# Reshaping a nanobody against a DUF3253 protein

The target is a small DUF3253 domain-containing protein from Sphingomonadaceae, and the binder is a 117-residue nanobody. Every structure and effect described here comes from a predictive model, with no binding measured in the lab.

Target sequence: MTDAKAAILSLLAQRAPDATICPSEVARTIAADWRAEMPVVHAAIDALVGDGLVRLSWKGRPMATRSGPYRIGHPIDR

Starting nanobody: QVQLQESGGGLVQPGGSLRLSCAASGSSSDDLIFGWYRQAPGKQREPVAISSLVGGTRYAEPVKGRFTISRDNAQNKVYLQMNSLKPEDTAVYYCWLFSISTLESSWGQGTQVTVSS

Predicted structure:
């Protein structure tokens, strides 16, 4: 892993409980060529969702599994 | 590598209390995210209580007012005080820790909590 899981957890740790981040934001912390890192980020997110460590949403609607565009949030947002 | 060991689980009657402990070894860091998660039979693991630097302490709705997460930095221990226990709290409870400074995370092996009349 190019530390994608660690980047996700570290970015969330620095945000308010109700804040979300996008996957490209994660990729940019990992590499200058962030688009090449997007598949690794998506895979890391799928693992973290499976462990209950992050929650996904899009336009304010919860998403149980990754499908299409998404934002990444804390597992407990309040 | 950080290694986690839970203890304090057991069988308790409804309305009772338990205190779970999680001993961390192999690393010490000030910038930690830690939490308690639980998994009941046939269900996915779910968050129970989380503590982080920016977000403070947060609790899943079913446990608010009954459970308290805390930490003893000197002993590298994390606790979950569980009061007013209900049968629906029955699960294996796991501690989880992430160190921002080392970029390492760990799960404990789990401790069984059974609330039964």
């Amino acid at each position: 892993m190019t530390d994608a899981k660690a980047a996700i957890l570290s970015l969330l740790a620095q945000r308010a409980p109700d804040a979300t981040i996008c996957p490209s934001e994660v990729a940019r912390t990992i590499a200058a060529d962030w688009r090449a890192e997007m598949p690794v980020v998506h895979a890391a997110i799928d693992a973290l969702v499976g462990d209950g460590l992050v929650r996904l949403s899009w336009k304010g609607r919860p998403m149980a599994t990754r499908s299409g565009p998404y934002r990444i949030g804390h597992p407990i947002d309040r | 590598q950080v290694q986690l060991q839970e203890s304090g689980g057991g069988l308790v009657q409804p309305g009772g209390s338990l205190r779970l402990s999680c001993a961390a070894s192999g690393s010490s860091s000030d910038d930690l995210i830690f939490g308690w998660y639980r998994q009941a039979p046939g269900k996915q693991r779910e968050p129970v209580a989380i503590s982080s630097l920016v977000g403070g302490t947060r609790y899943a709705e079913p446990v608010k007012g009954r459970f308290t997460i805390s930490r003893d930095n000197a002993q590298n221990k994390v606790y979950l005080q569980m009061n007013s226990l209900k049968p629906e709290d029955t699960a294996v409870y796991y501690c989880w820790l992430f160190s921002i400074s080392t970029l390492e995370s760990s799960w404990g092996q789990g401790t069984q909590v059974t609330v039964s009349s």

Residues are numbered sequentially along each chain, without an antibody numbering scheme.

The nanobody starts out across two neighboring patches. On the target's first helix, binder Phe98 covers Ala6, Leu9 and Ser10, while binder Leu103 meets Ala6, Ile33 meets Ala13, and Val54 meets Gln14 and Arg15. Binder Trp96 bridges the target's Leu9 and Leu53, with framework residues Tyr37 and Trp107 also against the latter.

On the target's C-terminal tail, Pro75 and Ile76 rest against binder Pro47 and Ile50. Binder Arg58 lies among the target's Pro17, Ile76 and Arg78 and hydrogen bonds to the Ile76 backbone. This design is the current lead as we begin.

## D31N, I33R, V54G and S105L

With D31N, I33R, V54G and S105L, computed binding drops sharply. The model cannot place this candidate reliably, so only the old contacts offer clues. Binder positions 31 and 105 had no steady partner, but Ile33 and Val54 sat against the end of the target helix. A long, charged arginine may be a poor match for the target's small, nonpolar Ala13.

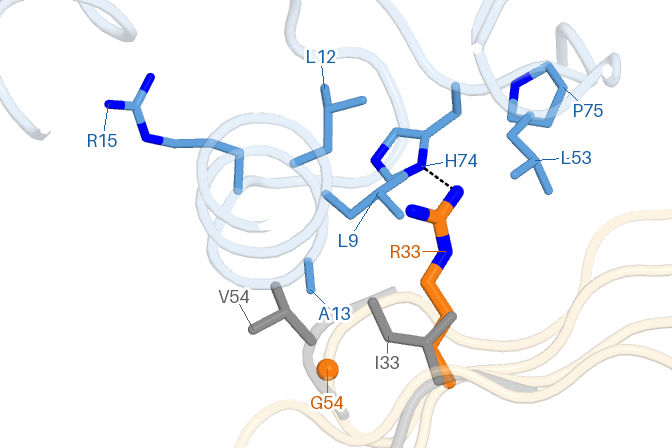
I33R and V54G near target Ala13 and Arg15, with old side chains in gray, new ones in orange and target residues in blue. Here and below, any dashes link polar atoms that lie close in one sampled model; only those that persist from model to model count as bonds in the text.

## Y59W and F98Y

The candidate carrying Y59W and F98Y is predicted to bind far worse, and has no dependable pose. Binder Tyr59 in CDR2 only grazed the target's Ile76, while Phe98 in CDR3 sat squarely on the helix. Both mutations keep an aromatic ring, and the old contacts do not explain so large a loss.

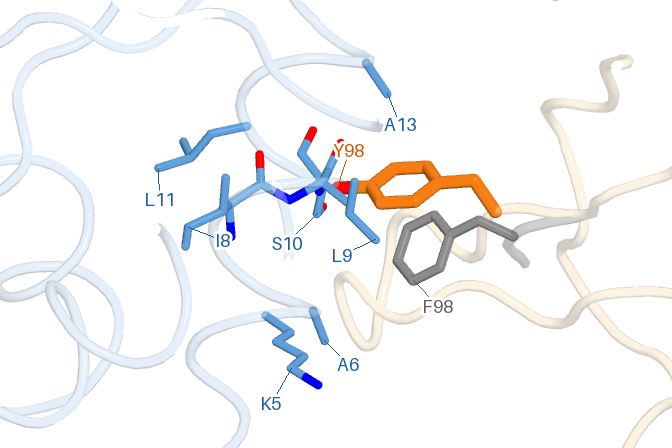
F98Y laid onto the earlier pose, beside target Ala6, Leu9 and Ser10.

## I50Q, G55Y, I100L and L103G

Together, I50Q, G55Y, I100L and L103G reduce predicted binding. Binder Gln50 keeps the target's Pro75 but loses Ile76, and Gly103, with no side chain, hardly reaches Ala6. There are gains too: binder Tyr55 meets the target's Ala13, Pro17 and His74, and Leu100 settles on Ala13. The lost hydrophobic packing plausibly outweighs them.

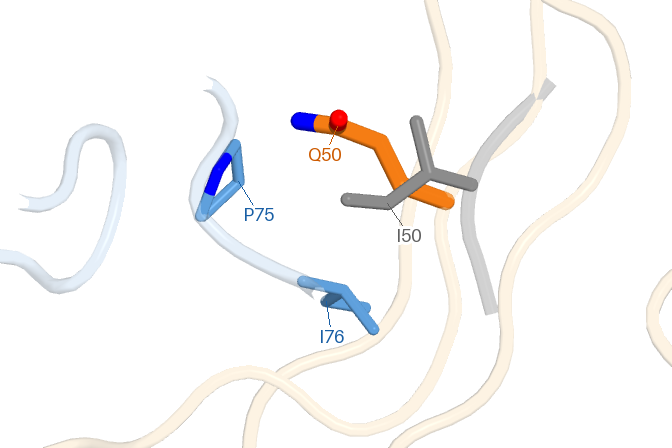
I50Q beside target Pro75 and Ile76.

## V54T, R58L, F98M and L103I

V54T, R58L, F98M and L103I are expected to reduce affinity greatly. All of these binder positions were in contact with the target, and no convincing pose remains. Methionine lacks the flat ring that covered the helix, and leucine cannot make arginine's side-chain hydrogen bonds, but the blame cannot be divided up.

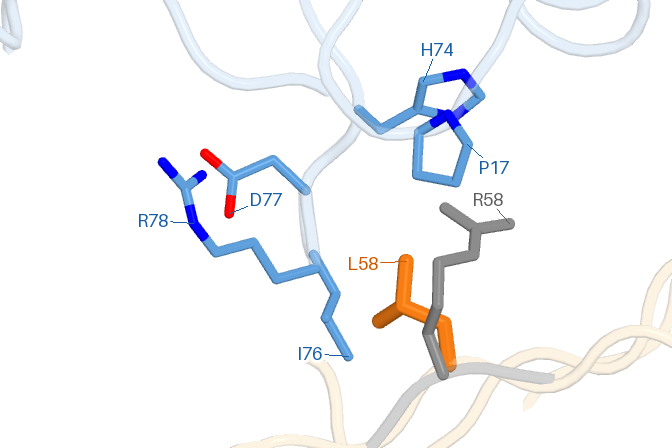
R58L laid onto the earlier pose, among target Pro17, His74, Ile76 and Arg78.

## G55W and R58F

Pairing G55W with R58F sends computed binding steeply down. The docking becomes uncertain. Binder Gly55 only brushed the target's Pro17, and Arg58 lay against that same proline, so the large rings may be crowding one corner of the interface.

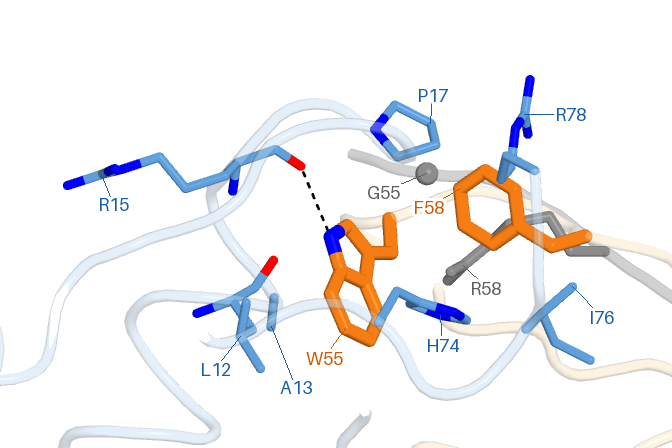
R58F and G55W near target Pro17, His74 and Ile76.

## D31F, I33L, V54G and S101P

With D31F, I33L, V54G and S101P, the nanobody is predicted to bind worse. Binder positions 31 and 101 still have no steady partner. Leu33 reaches the target's Leu9 as well as Ala13, and Gly54 trades valine's packing for a backbone hydrogen bond with Ala13.

Elsewhere, binder Tyr37 gains a hydrogen bond to the target's Gly52 backbone, while Arg58 picks up His74 but loses its bond to Ile76. These exchanges leave no obvious culprit.

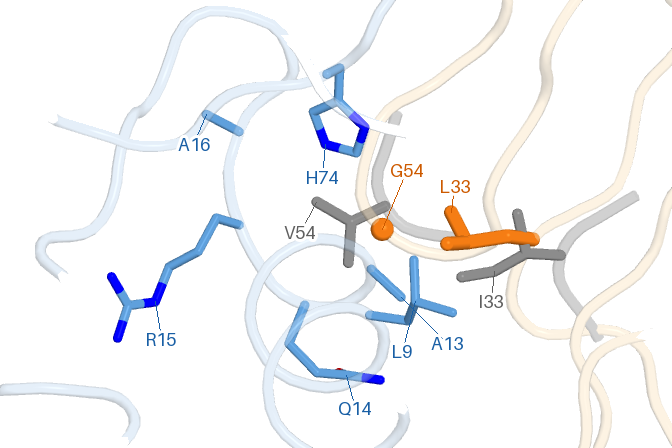
I33L and V54G near target Leu9, Ala13 and Gln14.

## R58K and I100F

Predicted binding is greatly reduced by R58K and I100F. No pose can be trusted. At binder position 58, lysine keeps the charge but lacks arginine's broad, flat hydrogen-bonding group. At position 100 in CDR3, a large ring replaces an isoleucine that only skimmed the target's Ser10. Either could be responsible.

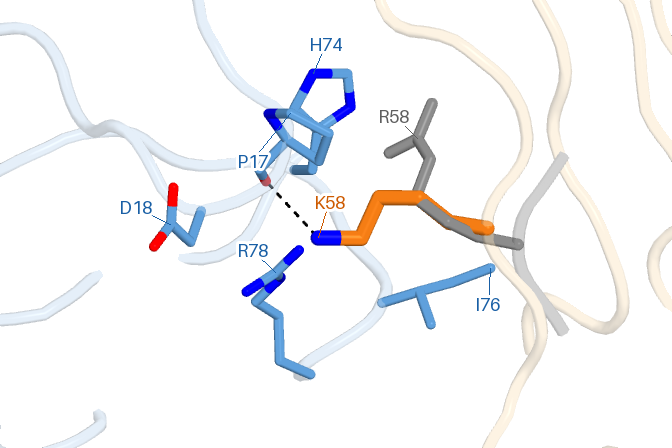
R58K near target Pro17, Ile76 and Arg78.

## S52L, G56D, F98Y and L103K

Combining S52L, G56D, F98Y and L103K makes computed binding go up. Binder Tyr98 keeps phenylalanine's footprint, extends it to the target's Met1, and hydrogen bonds to Ser10 and the Ala6 backbone. A ring with a hydroxyl seems well suited to a mostly nonpolar helix face containing a serine. F98Y also appeared in a much weaker candidate, though, so context matters.

Binder Leu52 adds packing on the target's His74, Asp56 lightly touches Pro17 and Arg78, and Lys103 still rests on Ala6. Binder Arg58 swaps its packing on Pro17 for a hydrogen bond to that residue's backbone. The whole set carries forward as the current lead.

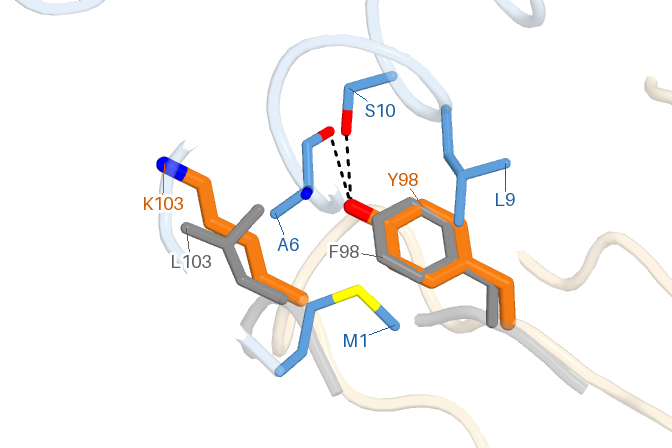
F98Y and L103K with target Met1, Ala6, Leu9 and Ser10.

## D56T, R58N, W96V and S105T

A candidate with D56T, R58N, W96V and S105T is predicted to bind much worse than the current lead. Its placement is unresolved. Binder positions 56 and 105 made only glancing contacts, so suspicion falls on the others: asparagine has far less reach than Arg58, and valine is probably too small to span the target's Leu9 and Leu53 as Trp96 did.

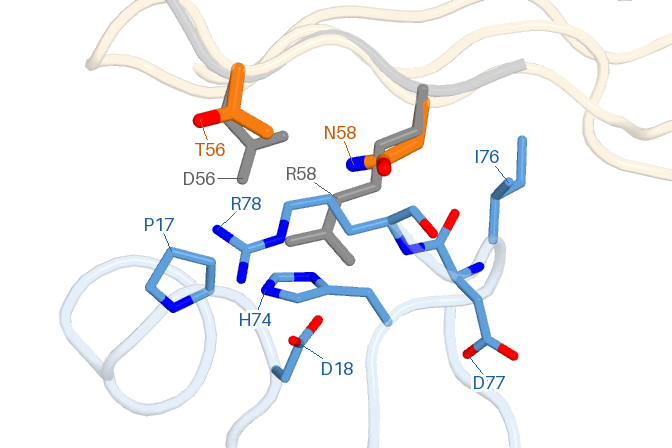
R58N and D56T laid onto the earlier pose, near target Pro17, Ile76 and Arg78.

## R58L and S105Y

R58L with S105Y is expected to enhance affinity. Binder Leu58 gives up arginine's hydrogen bonds and nestles against the target's His74, Ile76 and Arg78, while binder Leu52 and Asp56 close in on Pro17. Removing a positive charge beside the target's Arg78 may help.

In CDR3, Ser105 only just reached the target's Met1. Tyr105 covers Met1, Leu9 and Leu53, a greasy patch that suits an aromatic ring, although binder Trp96 loses Leu9. R58L was part of an earlier steep decline, so the credit belongs to this pair in this background. Both mutations join the current lead.

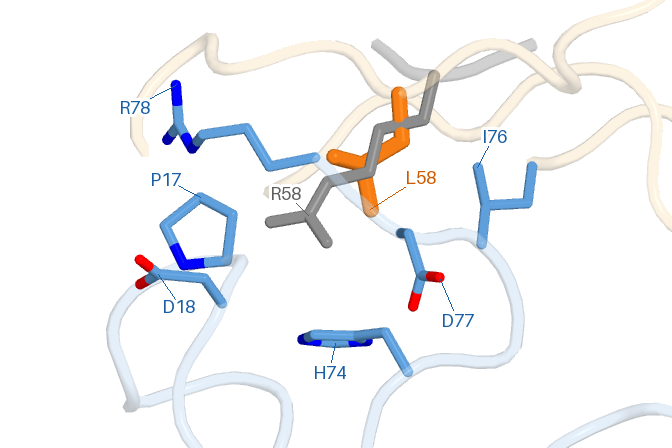
R58L among target His74, Ile76 and Arg78.

## L58M and Y105R

After L58M and Y105R, computed binding falls a long way. The model finds no settled arrangement. Methionine is a more flexible substitute for binder Leu58, but the more drastic change is at 105, where a charge replaces the ring covering the target's Met1, Leu9 and Leu53. That mismatch is a likely contributor.

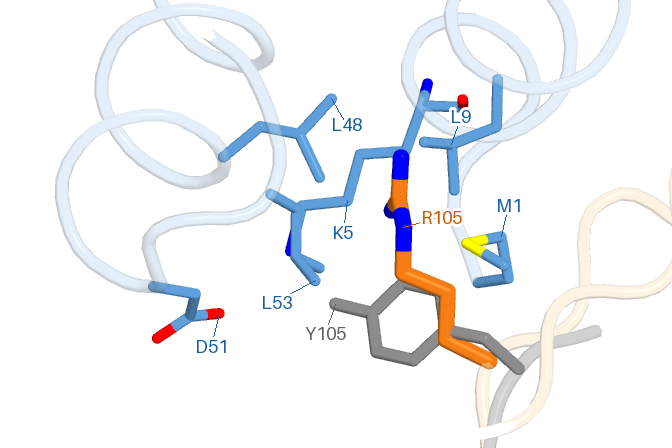
Y105R laid onto the earlier pose, near target Met1, Leu9 and Leu53.

## L32S, I33V, F34M and Y59W

With L32S, I33V, F34M and Y59W, predicted binding is improved. In CDR1, Val33 keeps the contact with the target's Ala13, and positions 32 and 34 still have no steady partner.

The visible gains are along the target's tail. Binder Trp59 forms a backbone-to-backbone hydrogen bond with Asp77, which Tyr59 only grazed. Binder Leu58 now also meets Asp77, and framework Lys64 bonds to the backbone of Arg78. Since the bond at 59 does not use the side chain, any benefit from tryptophan is probably indirect, and Y59W fared poorly in an earlier combination. This candidate becomes the current lead.

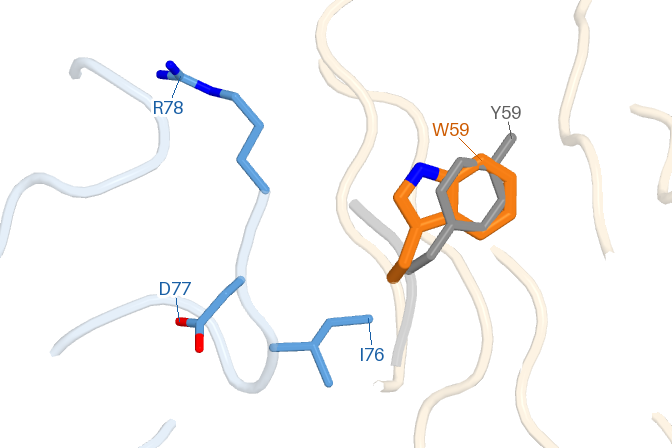
Y59W alongside target Ile76, Asp77 and Arg78.

## L58E and W96L

L58E plus W96L leaves the nanobody predicted to bind far worse, without a credible pose. Glutamate might seem a good partner for the target's Arg78, but it would also sit by nonpolar Ile76 and acidic Asp77. Meanwhile, shrinking binder Trp96 may uncover the target's Leu53.

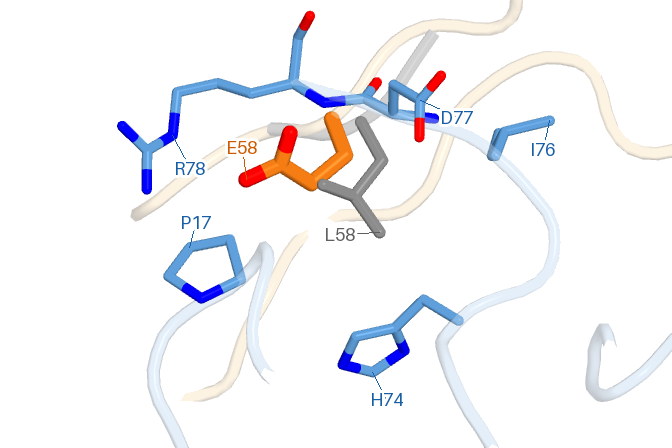
L58E laid onto the earlier pose, near target Ile76, Asp77 and Arg78.

## L52D, Y98H, K103I and Y105A

The set L52D, Y98H, K103I and Y105A is expected to reduce affinity severely. The model offers no firm placement. Both binder tyrosines that covered the target's Met1 and Leu9 give way to smaller residues, and a charge replaces the leucine against Pro17. Lost nonpolar cover is a reasonable explanation, while the part played by K103I is unclear.

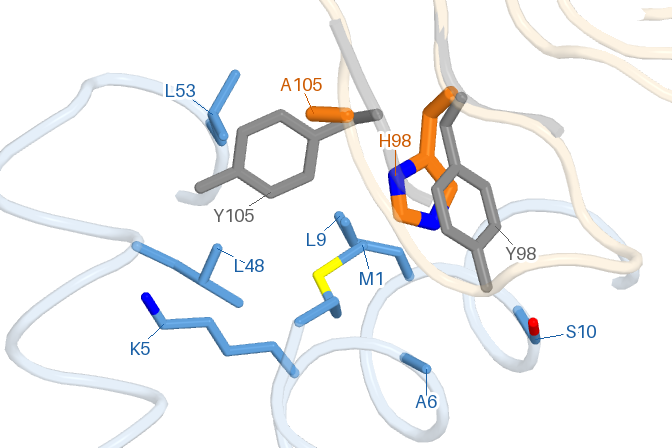
Y98H and Y105A laid onto the earlier pose, near target Met1, Leu9, Ser10 and Leu53.

## D56I and Y98S

Computed binding goes down heavily with D56I and Y98S. Binder Ile56 still rests on the target's Pro17, but Ser98 scarcely reaches Leu9 and loses the tyrosine's hydrogen bonds. The pose shifts, taking binder Tyr105 off the target's Met1 and binder Leu53 off Ala13. This suggests that a hydroxyl at 98 is of little use without the ring to position it and cover the helix.

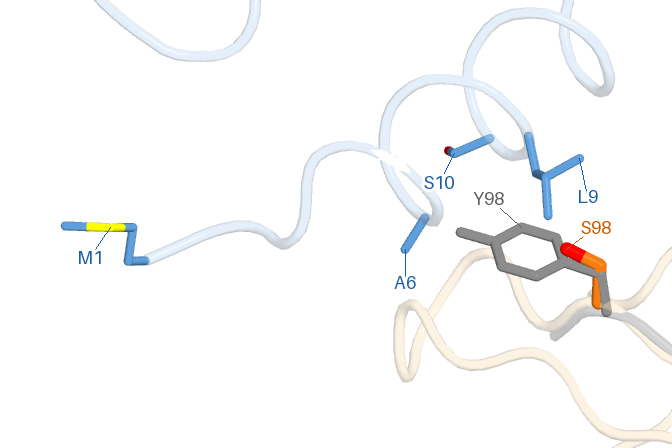
Y98S with target Met1, Ala6, Leu9 and Ser10.

## L58F and I100F

With L58F and I100F, predicted binding is strongly reduced, and the pose is again uncertain. Binder Leu58 fitted against the target's tail and Ile100 against Ala13, where rigid rings may be too bulky. Each of these phenylalanines appeared in another steep decline, though neither has been tested alone.

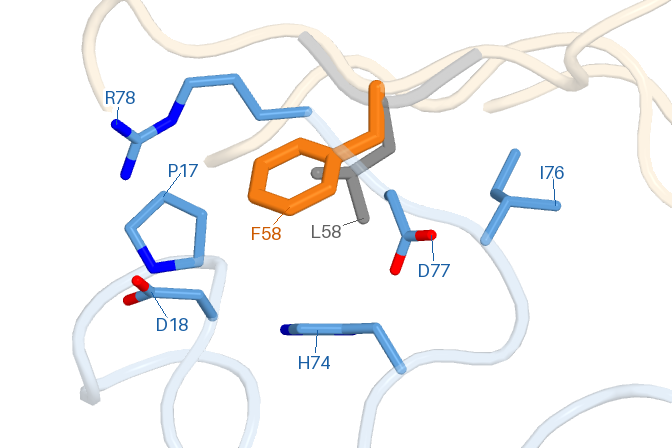
L58F laid onto the earlier pose, near target His74, Ile76, Asp77 and Arg78.

## T57N and I100T

T57N and I100T leave predicted binding essentially unchanged. Binder position 57 stays at the fringe, brushing the target's Arg78. Thr100 makes lighter contact with the target's Ala13 than isoleucine did, and binder Leu53 loses that alanine too, suggesting these contacts are of modest importance. The current lead stays as it is.

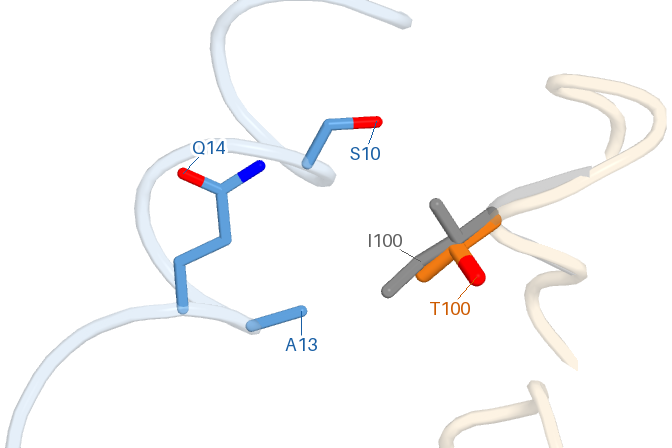
I100T near target Ser10, Ala13 and Gln14.

## The resulting design

The best design overall carries L32S, I33V, F34M, S52L, G56D, R58L, Y59W, F98Y, L103K and S105Y. It is predicted to bind far better than the starting nanobody, and the model is confident in its interface.

Final nanobody: QVQLQESGGGLVQPGGSLRLSCAASGSSSDDSVMGWYRQAPGKQREPVAISLLVGDTLWAEPVKGRFTISRDNAQNKVYLQMNSLKPEDTAVYYCWLYSISTKEYSWGQGTQVTVSS

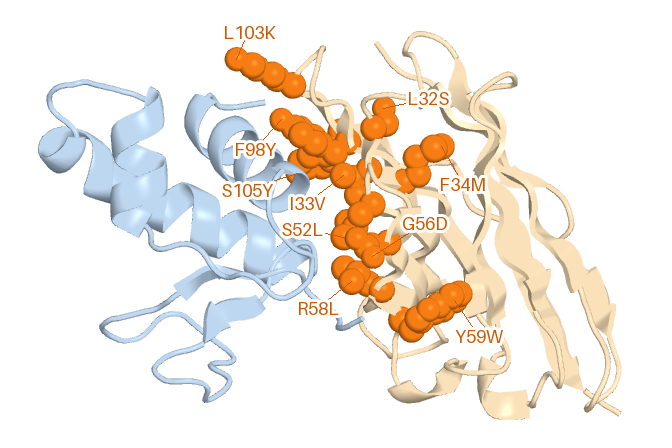
The final complex, with the target in pale blue, the binder in pale orange and side chains that differ from the start as orange spheres.

## What this target wants from a binder

The predictions favor aromatic cover for the target's Met1, Leu9 and Leu53. Binder Tyr98 and Tyr105 supply it, with Trp96, Tyr37 and Trp107 also meeting the target's Leu53. Tyr98 adds hydrogen bonds to the target's Ser10 and Ala6, and Tyr37 to Gly52. Near the target's Ala13, modest side chains at binder positions 33 and 100 appear sufficient.

Around the target's Pro17 and tail, the predictions favor compact nonpolar residues: binder Leu52 on Pro17, Pro47 and Ile50 on Pro75 and Ile76, and Leu58 along His74 and Ile76 through Arg78. Hydrogen bonds from binder Trp59 and Lys64 to the tail's backbone complete that edge.

They disfavor smaller residues at binder positions 96 and 98, alanine or arginine in place of Tyr105, phenylalanine at 58 or 100, and acidic residues at 52 or 58. Because mutations always came in groups, these preferences are inferences, and the same mutation can fare very differently in different company.